# Shaping a minibinder for a bacterial relaxase

This site on a bacterial relaxase poses a problem of mixed chemistry. Acidic and basic side chains lie among exposed hydrophobic ones, many of them on loops, so a binder has to cover greasy patches while accommodating charges of both signs. Every structure and binding effect described here is predicted by computation, not measured.

The target sequence: MARGNKFNKTVRKRRIYNYHEIHLENGKRLDSYDHPIAKEIISRKATDLDMIDEKTYRAYLKEMNQKYSAGTKIHSNRYPELNGKLLERKLILEIPAINKNITDIERYKQIAKEYEVELRFMEE

The starting minibinder, 63 residues long: SRLEREIKRLTARYTYLKERLQKFESDGDAPPSVVEALQSERMAVHRRLMRLMKEEEREKRRQ

Predicted complex (target, then binder):
């Protein structure tokens, strides 16, 4: 199983968030969503930040803004209570917890803020 | 109102549980049984909040 698929499966099985694998009307799929109390849009990447260049990291952040903007409508048969509603609110890039310990982690957090994305560390 | 106060109380409880769980997942050092118990409570609080929020919405429409 590819690392990214395994990471997603682990988080889903532990029921970390209320909603998982959310289909959107733009044809994209969101990894996790916490609503209505927390209002969190979670995209998950099984990446080691110290093994990719800054250009790749910025591309992840830009992709999130392109796919999961606030005006994006949910199209979900699995979660009827969400169907037809707009995504809201906070974009979160969720990455393996080992990244918490890299030397430059504060710089990566600052870059994410440029894209209005919060980094979240999750045990793989 | 009583309904509004209960929603506020449970929202605070949900937020507390979620923050505690996020710390455990970030640190990776929590016993699985503790994490499972906290997740179960978080989900139960969520379900109750969903019911109360629907009730609040219904009462506002009757106005």
């Amino acid at each position: 199983m590819a690392r990214g698929n395994k990471f997603n499966k682990t988080v889903r099985k532990r029921r970390i968030y209320n909603y998982h694998e959310i289909h959107l009307e733009n044809g994209k799929r969101l990894d996790s969503y916490d609503h209505p109390i927390a209002k969190e849009i979670i995209s998950r990447k099984a990446t080691d930040l110290d093994m990719i260049d800054e250009k790749t990291y910025r591309a992840y952040l830009k992709e999130m803004n392109q796919k999961y903007s606030a005006g994006t409508k949910i199209h979900s048969n699995r979660y009827p209570e969400l169907n037809g509603k707009l995504l809201e609110r906070k974009l979160i890039l969720e990455i393996p917890a080992i990244n918490k310990n890299i030397t430059d982690i504060e710089r990566y957090k600052q870059i994410a803020k440029e894209y209005e994305v919060e980094l979240r560390f999750m045990e793989e | 109102s009583r309904l509004e106060r209960e929603i506020k109380r449970l929202t605070a409880r949900y937020t507390y549980l979620k923050e505690r769980l996020q710390k455990f997942e970030s640190d990776g050092d929590a016993p699985p049984s503790v994490v499972e118990a906290l997740q179960s409570e978080r989900m139960a609080v969520h379900r109750r909040l969903m019911r109360l929020m629907k009730e609040e919405e219904r009462e506002k429409r009757r106005q």

On the binder's first helix, Y14 hydrogen-bonds to target N18 and D34, while K18, E25 and D27 form salt bridges. On the second, R42 and H46 hydrogen-bond to the target loop spanning R15 to N18. Each round mutates the parent, the best design so far. Residues belong to the binder unless marked as the target's.

## 1. What does E25R+S40H do?

It ranks worse than the starting design. R25 keeps its packing on target I16 and M122, but gives up the salt bridge to target R14, and a positive charge may be unwelcome there. H40 makes no lasting contact. Y14 and R42 also lose their hydrogen bonds to target N18.

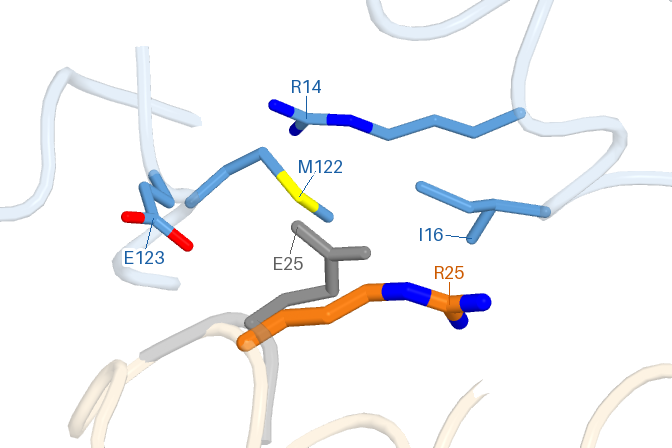
E25R beside target R14, I16, M122 and E123, with the old side chain gray, the new one orange and target residues blue. In every panel, a dashed line is a polar contact in that particular model; the description keeps to bonds found in a majority of the models.

## 2. How do two histidines, T15H+E25H, fare?

The pair ranks better and becomes the parent. T15 only grazes target I37, whereas H15 rests against it and target A38. H25 trades the salt bridge for packing on target R14, keeps its backbone hydrogen bond to target E123, and no longer puts a negative charge near that acid. Either mutation could account for the gain.

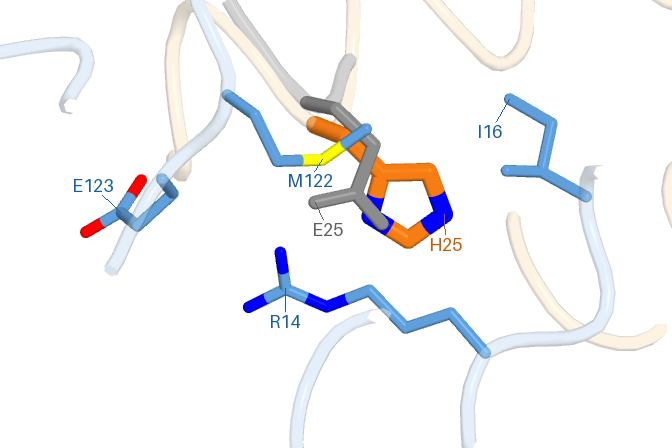
E25H with target R14, I16, M122 and E123.

## 3. What comes of the aromatics in H15F+D27Y?

They are predicted to be deleterious. F15 covers target I37 and A38 as histidine does, but Y27 merely leans on target K100, where aspartate forms a salt bridge. The missing charge pair is the more visible cost, though phenylalanine may contribute.

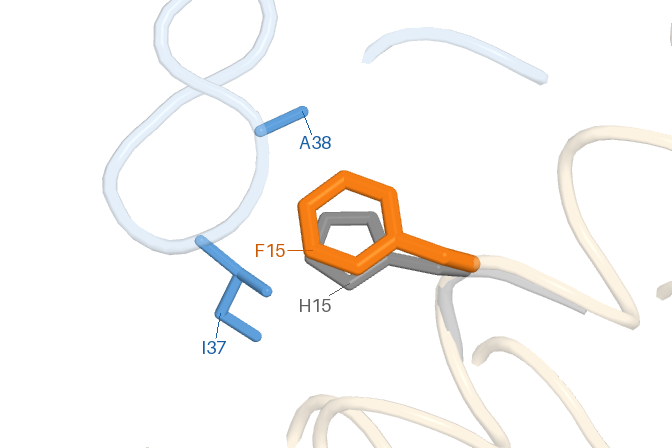
H15F against target I37 and A38.

## 4. What is the effect of H15I+Q22S?

This design ranks worse. I15 hardly reaches target I37 and A38, and the short S22 largely loses glutamine's contact with target R120. Both positions pull back from the surface, suggesting that reach matters at one or both.

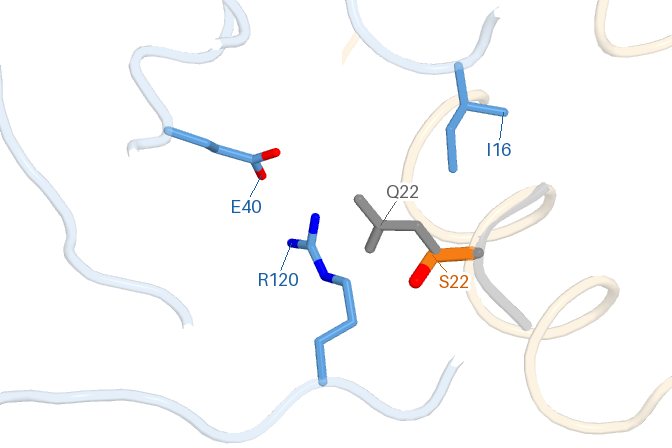
Q22S near target I16, E40 and R120.

## 5. How does K18G+H25E compare with the parent?

It ranks far worse. K18 bridges to target D34 and E40 and lies against target Y17 and A38. Glycine offers none of this and tends to destabilize helices. E25 regains the salt bridge to target R14, but also undoes a mutation from round 2, so the loss cannot be assigned to glycine alone.

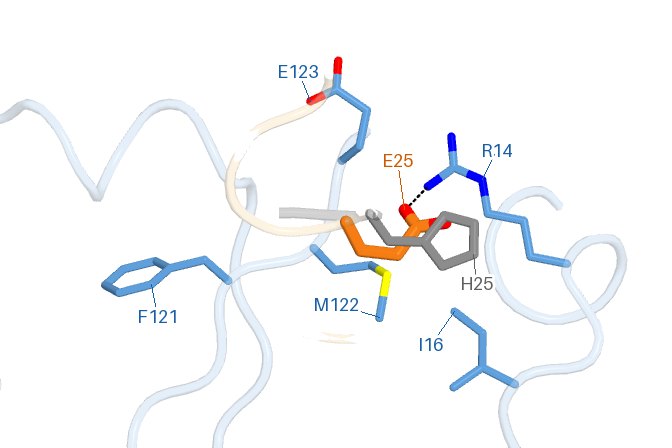
H25E among target R14, I16, F121, M122 and E123.

## 6. What happens with L21F+R42Q?

The pair is predicted to be strongly deleterious. F21 contacts target I16 just as leucine does. The shorter Q42, however, loses arginine's hydrogen bonds to target N18 and the backbone of target R15. That makes position 42 the likelier cause, since arginine's long side chain can carry its donors right to the loop.

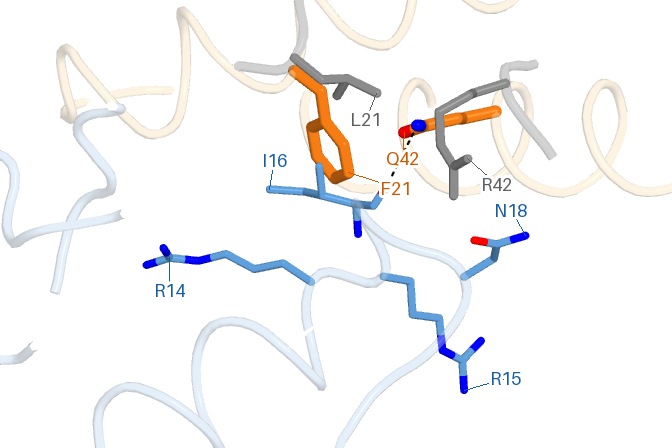
R42Q and L21F by target R14, R15, I16 and N18.

## 7. Does E6L+K18Y+E19R change the ranking?

It is predicted to be neutral, so the parent stays. Positions 6 and 19 make no stable target contact before or after. Y18 gives up lysine's salt bridges, but hydrogen-bonds to target E40 and spreads over target I16, Y17, D34 and A38. Broader packing may offset the lost charge.

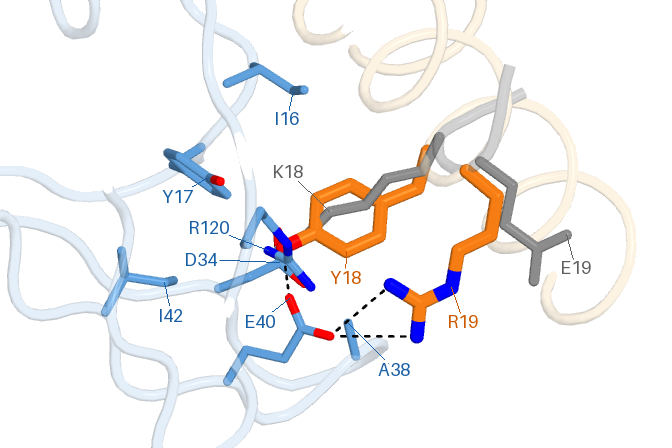
K18Y and E19R, with target I16, Y17, D34, A38 and E40.

## 8. How do the isoleucines of Q22I+M50I perform?

They rank better and are carried forward. I22 packs on target R120 as glutamine does, while I50 holds target P36 but lets go of target I37. These contacts alone do not explain the gain. It may arise elsewhere: H25 adds a hydrogen bond to target R14, and R42 adds one to the backbone of target I16.

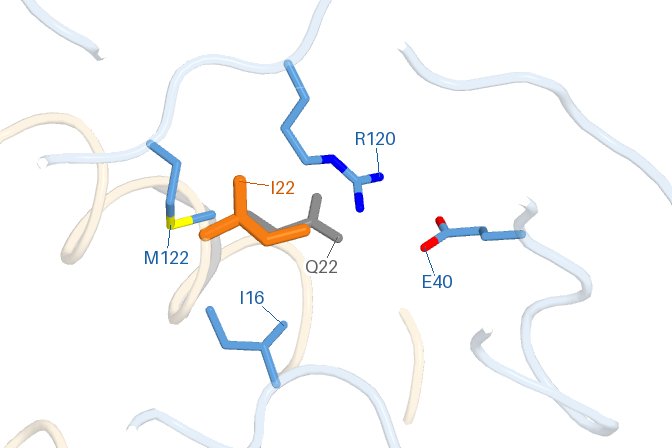
Q22I near target I16, E40, R120 and M122.

## 9. What does Y14L+R42I do to the interface?

The result ranks far worse. L14 still touches target I37 but has no hydroxyl for target D34. Nor can I42 supply arginine's hydrogen bonds to the backbone of target R15 and I16. K18 also loses its salt bridge to target E40. Some new hydrophobic packing appears, but apparently cannot replace these polar links.

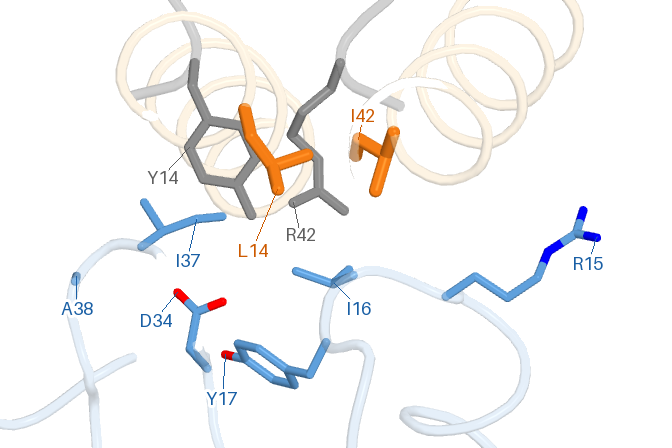
R42I and Y14L with target R15, I16, D34 and I37.

## 10. What about the smaller side chains of L17V+Q39T+I50V?

Together they are predicted to be beneficial, giving a new parent. Position 17 stays off the target, V50 keeps the contact with target P36, and T39 drops glutamine's hydrogen bond to the backbone of target R15. Meanwhile R42 and H46 gain hydrogen bonds to target N18, and M43 meets target R15. The second helix may settle better against the loop, though no single mutation can be credited.

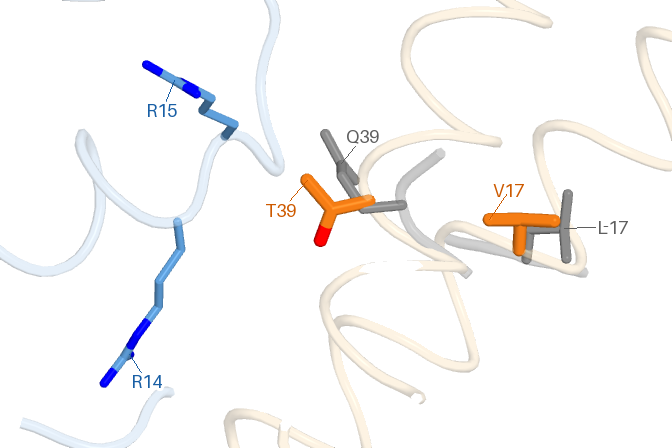
Q39T and L17V, with target R14 and R15.

## 11. Where does K18Y+M43I land?

It ranks level with the parent, which is kept. Y18 again exchanges the salt bridges for wider packing and a hydrogen bond to target E40. I43 takes over methionine's contact with target R15, so either hydrophobic side chain seems to serve.

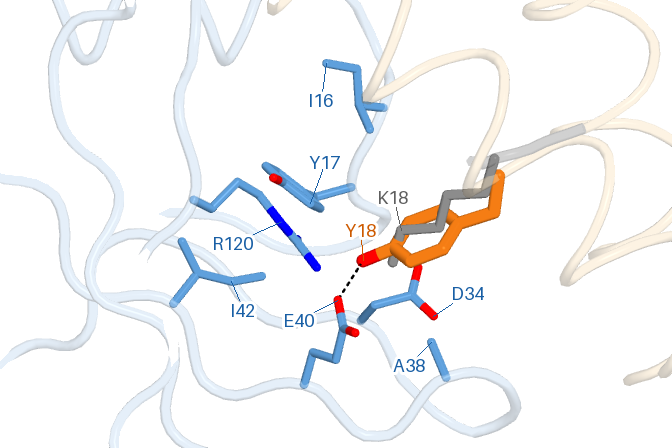
K18Y among target I16, Y17, D34, A38 and E40.

## 12. What follows from E19R+M53F+E56R?

The predicted effect is neutral. F53 lies against target P36 and I37, which methionine only brushes, and R42 gains a salt bridge to target D34. Positions 19 and 56 remain clear of the target. The added contacts do not translate into a better rank.

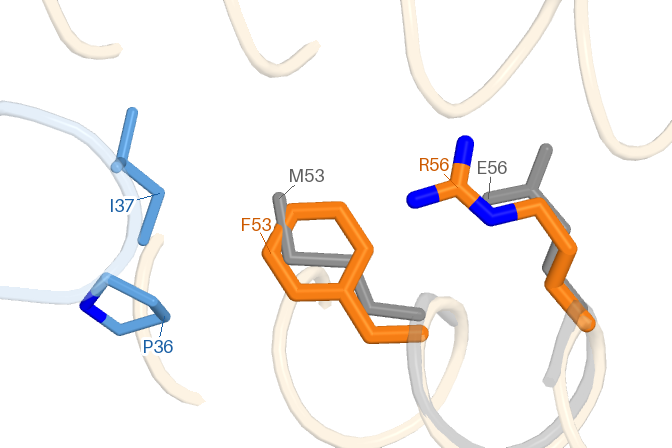
M53F and E56R, with target P36 and I37.

## 13. And M53F+K54A?

This also ranks about the same. F53 again reaches target P36 and I37, and neither lysine nor alanine at 54 engages the target. With the arginine mutations absent, it seems less likely that they mask a benefit from phenylalanine.

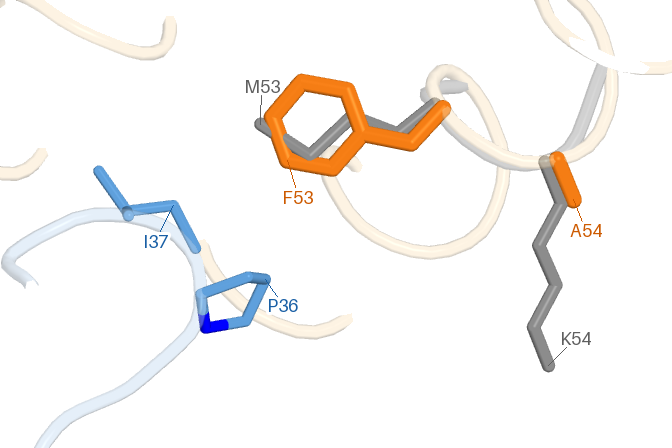
M53F and K54A, with target P36 and I37.

## 14. How do K18Y+M53F behave together?

The combination is predicted to be neutral. Y18 replaces the salt bridges with its now familiar packing and hydrogen bond to target E40, while F53 rests on target P36. More aromatic surface brings no evident advantage.

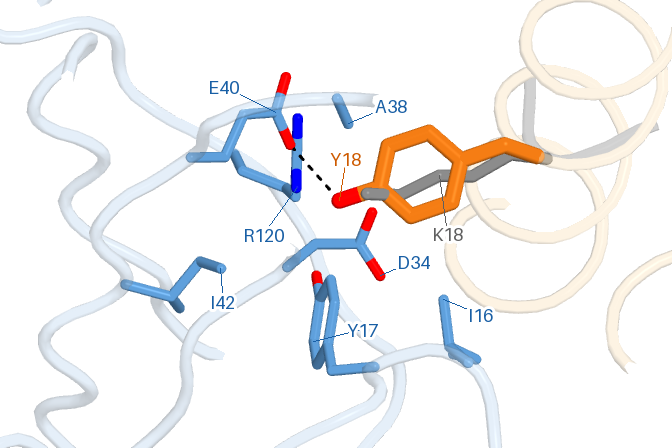
K18Y beside target I16, Y17, D34, A38 and E40.

## 15. What is the outcome of K18E+T39V?

It ranks worse. E18 puts a negative charge beside target D34 and E40, turning attraction into probable repulsion. V39 gains packing on target R15 as M43 loses it. The charge reversal is the more plausible cause: tyrosine shows that position 18 can do without a positive charge, but it supplies contacts that glutamate and glycine lack.

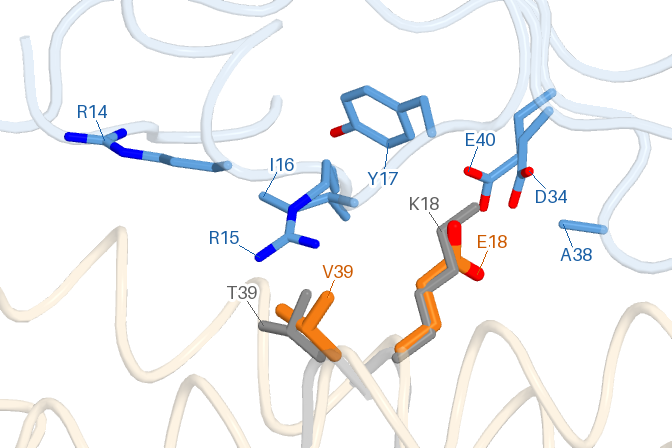
K18E and T39V with target R15, D34 and E40.

## 16. What does M43I+M53F yield?

The ranking is essentially unchanged. I43 preserves the contact with target R15, and F53 adds packing on target P36 and I37. Both positions appear tolerant of these hydrophobic swaps.

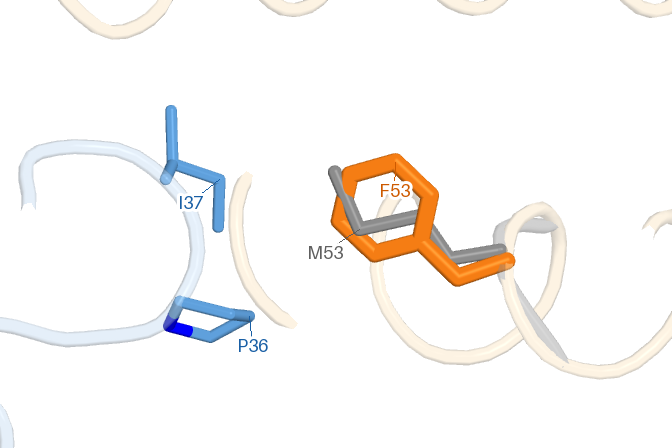
M53F against target P36 and I37.

## 17. How does Y14H+V50E turn out?

It is predicted to be deleterious. H14 stays on target I37 but loses tyrosine's hydrogen bonds to target N18 and D34, and the neighboring H15 slips off target I37 and A38. E50 gains a hydrogen bond to target Y19, yet places a charge against the nonpolar target P36. Either mutation could be responsible.

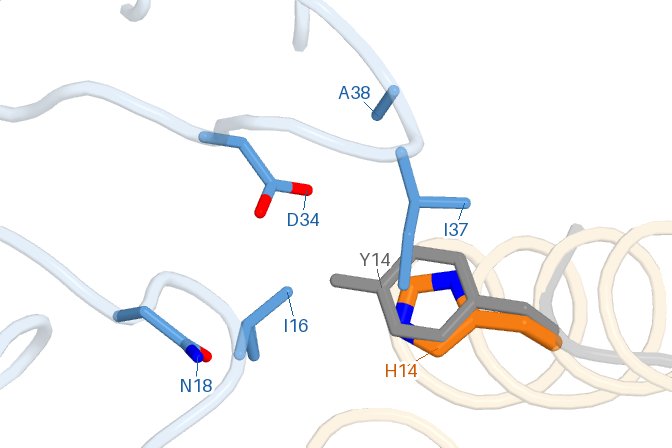
Y14H near target N18, D34, I37 and A38.

## What this target wants

The best design comes from round 10 and carries T15H+L17V+Q22I+E25H+Q39T+M50V. It ranks far better than the start, and its interface is predicted with confidence.

Its sequence: SRLEREIKRLTARYHYVKERLIKFHSDGDAPPSVVEALTSERMAVHRRLVRLMKEEEREKRRQ

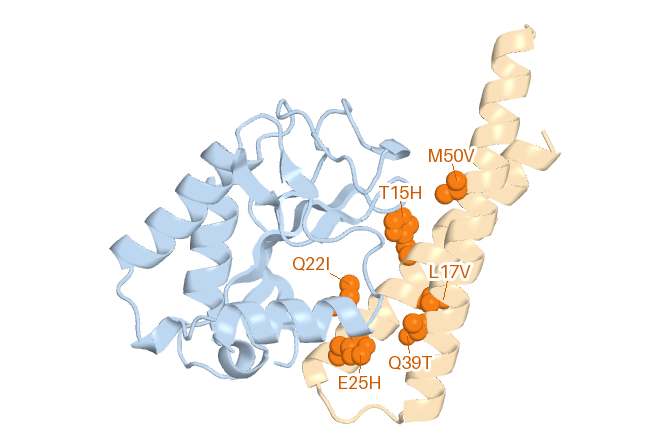
The whole final complex, with the target pale blue, the binder pale orange and side chains that differ from the start as orange spheres.

Because mutations arrive in groups, the preferences at each position are inferences. The predictions favor a polar core: tyrosine at 14 reaching target N18 and D34, and arginine at 42 bonding to the loop backbone and, alongside H46, to target N18. Position 18 needs to engage the acidic target D34 and E40, through either lysine's charge or tyrosine's ring and hydroxyl.

Around that core, they favor histidine at 15 over target I37 and A38, isoleucine at 22 on target R120, histidine at 25 by target R14 and M122, and aspartate at 27 facing target K100. Hydrophobic residues at 43, 49 and 50 cover target R15, I37 and P36 respectively, while extra bulk at 53 brings no predicted gain.

The predictions argue against glycine or an acid at 18, arginine at 25, and side chains that fall short at 15 or 22. The clearest warning is against giving up R42, since both designs that replace it rank far worse.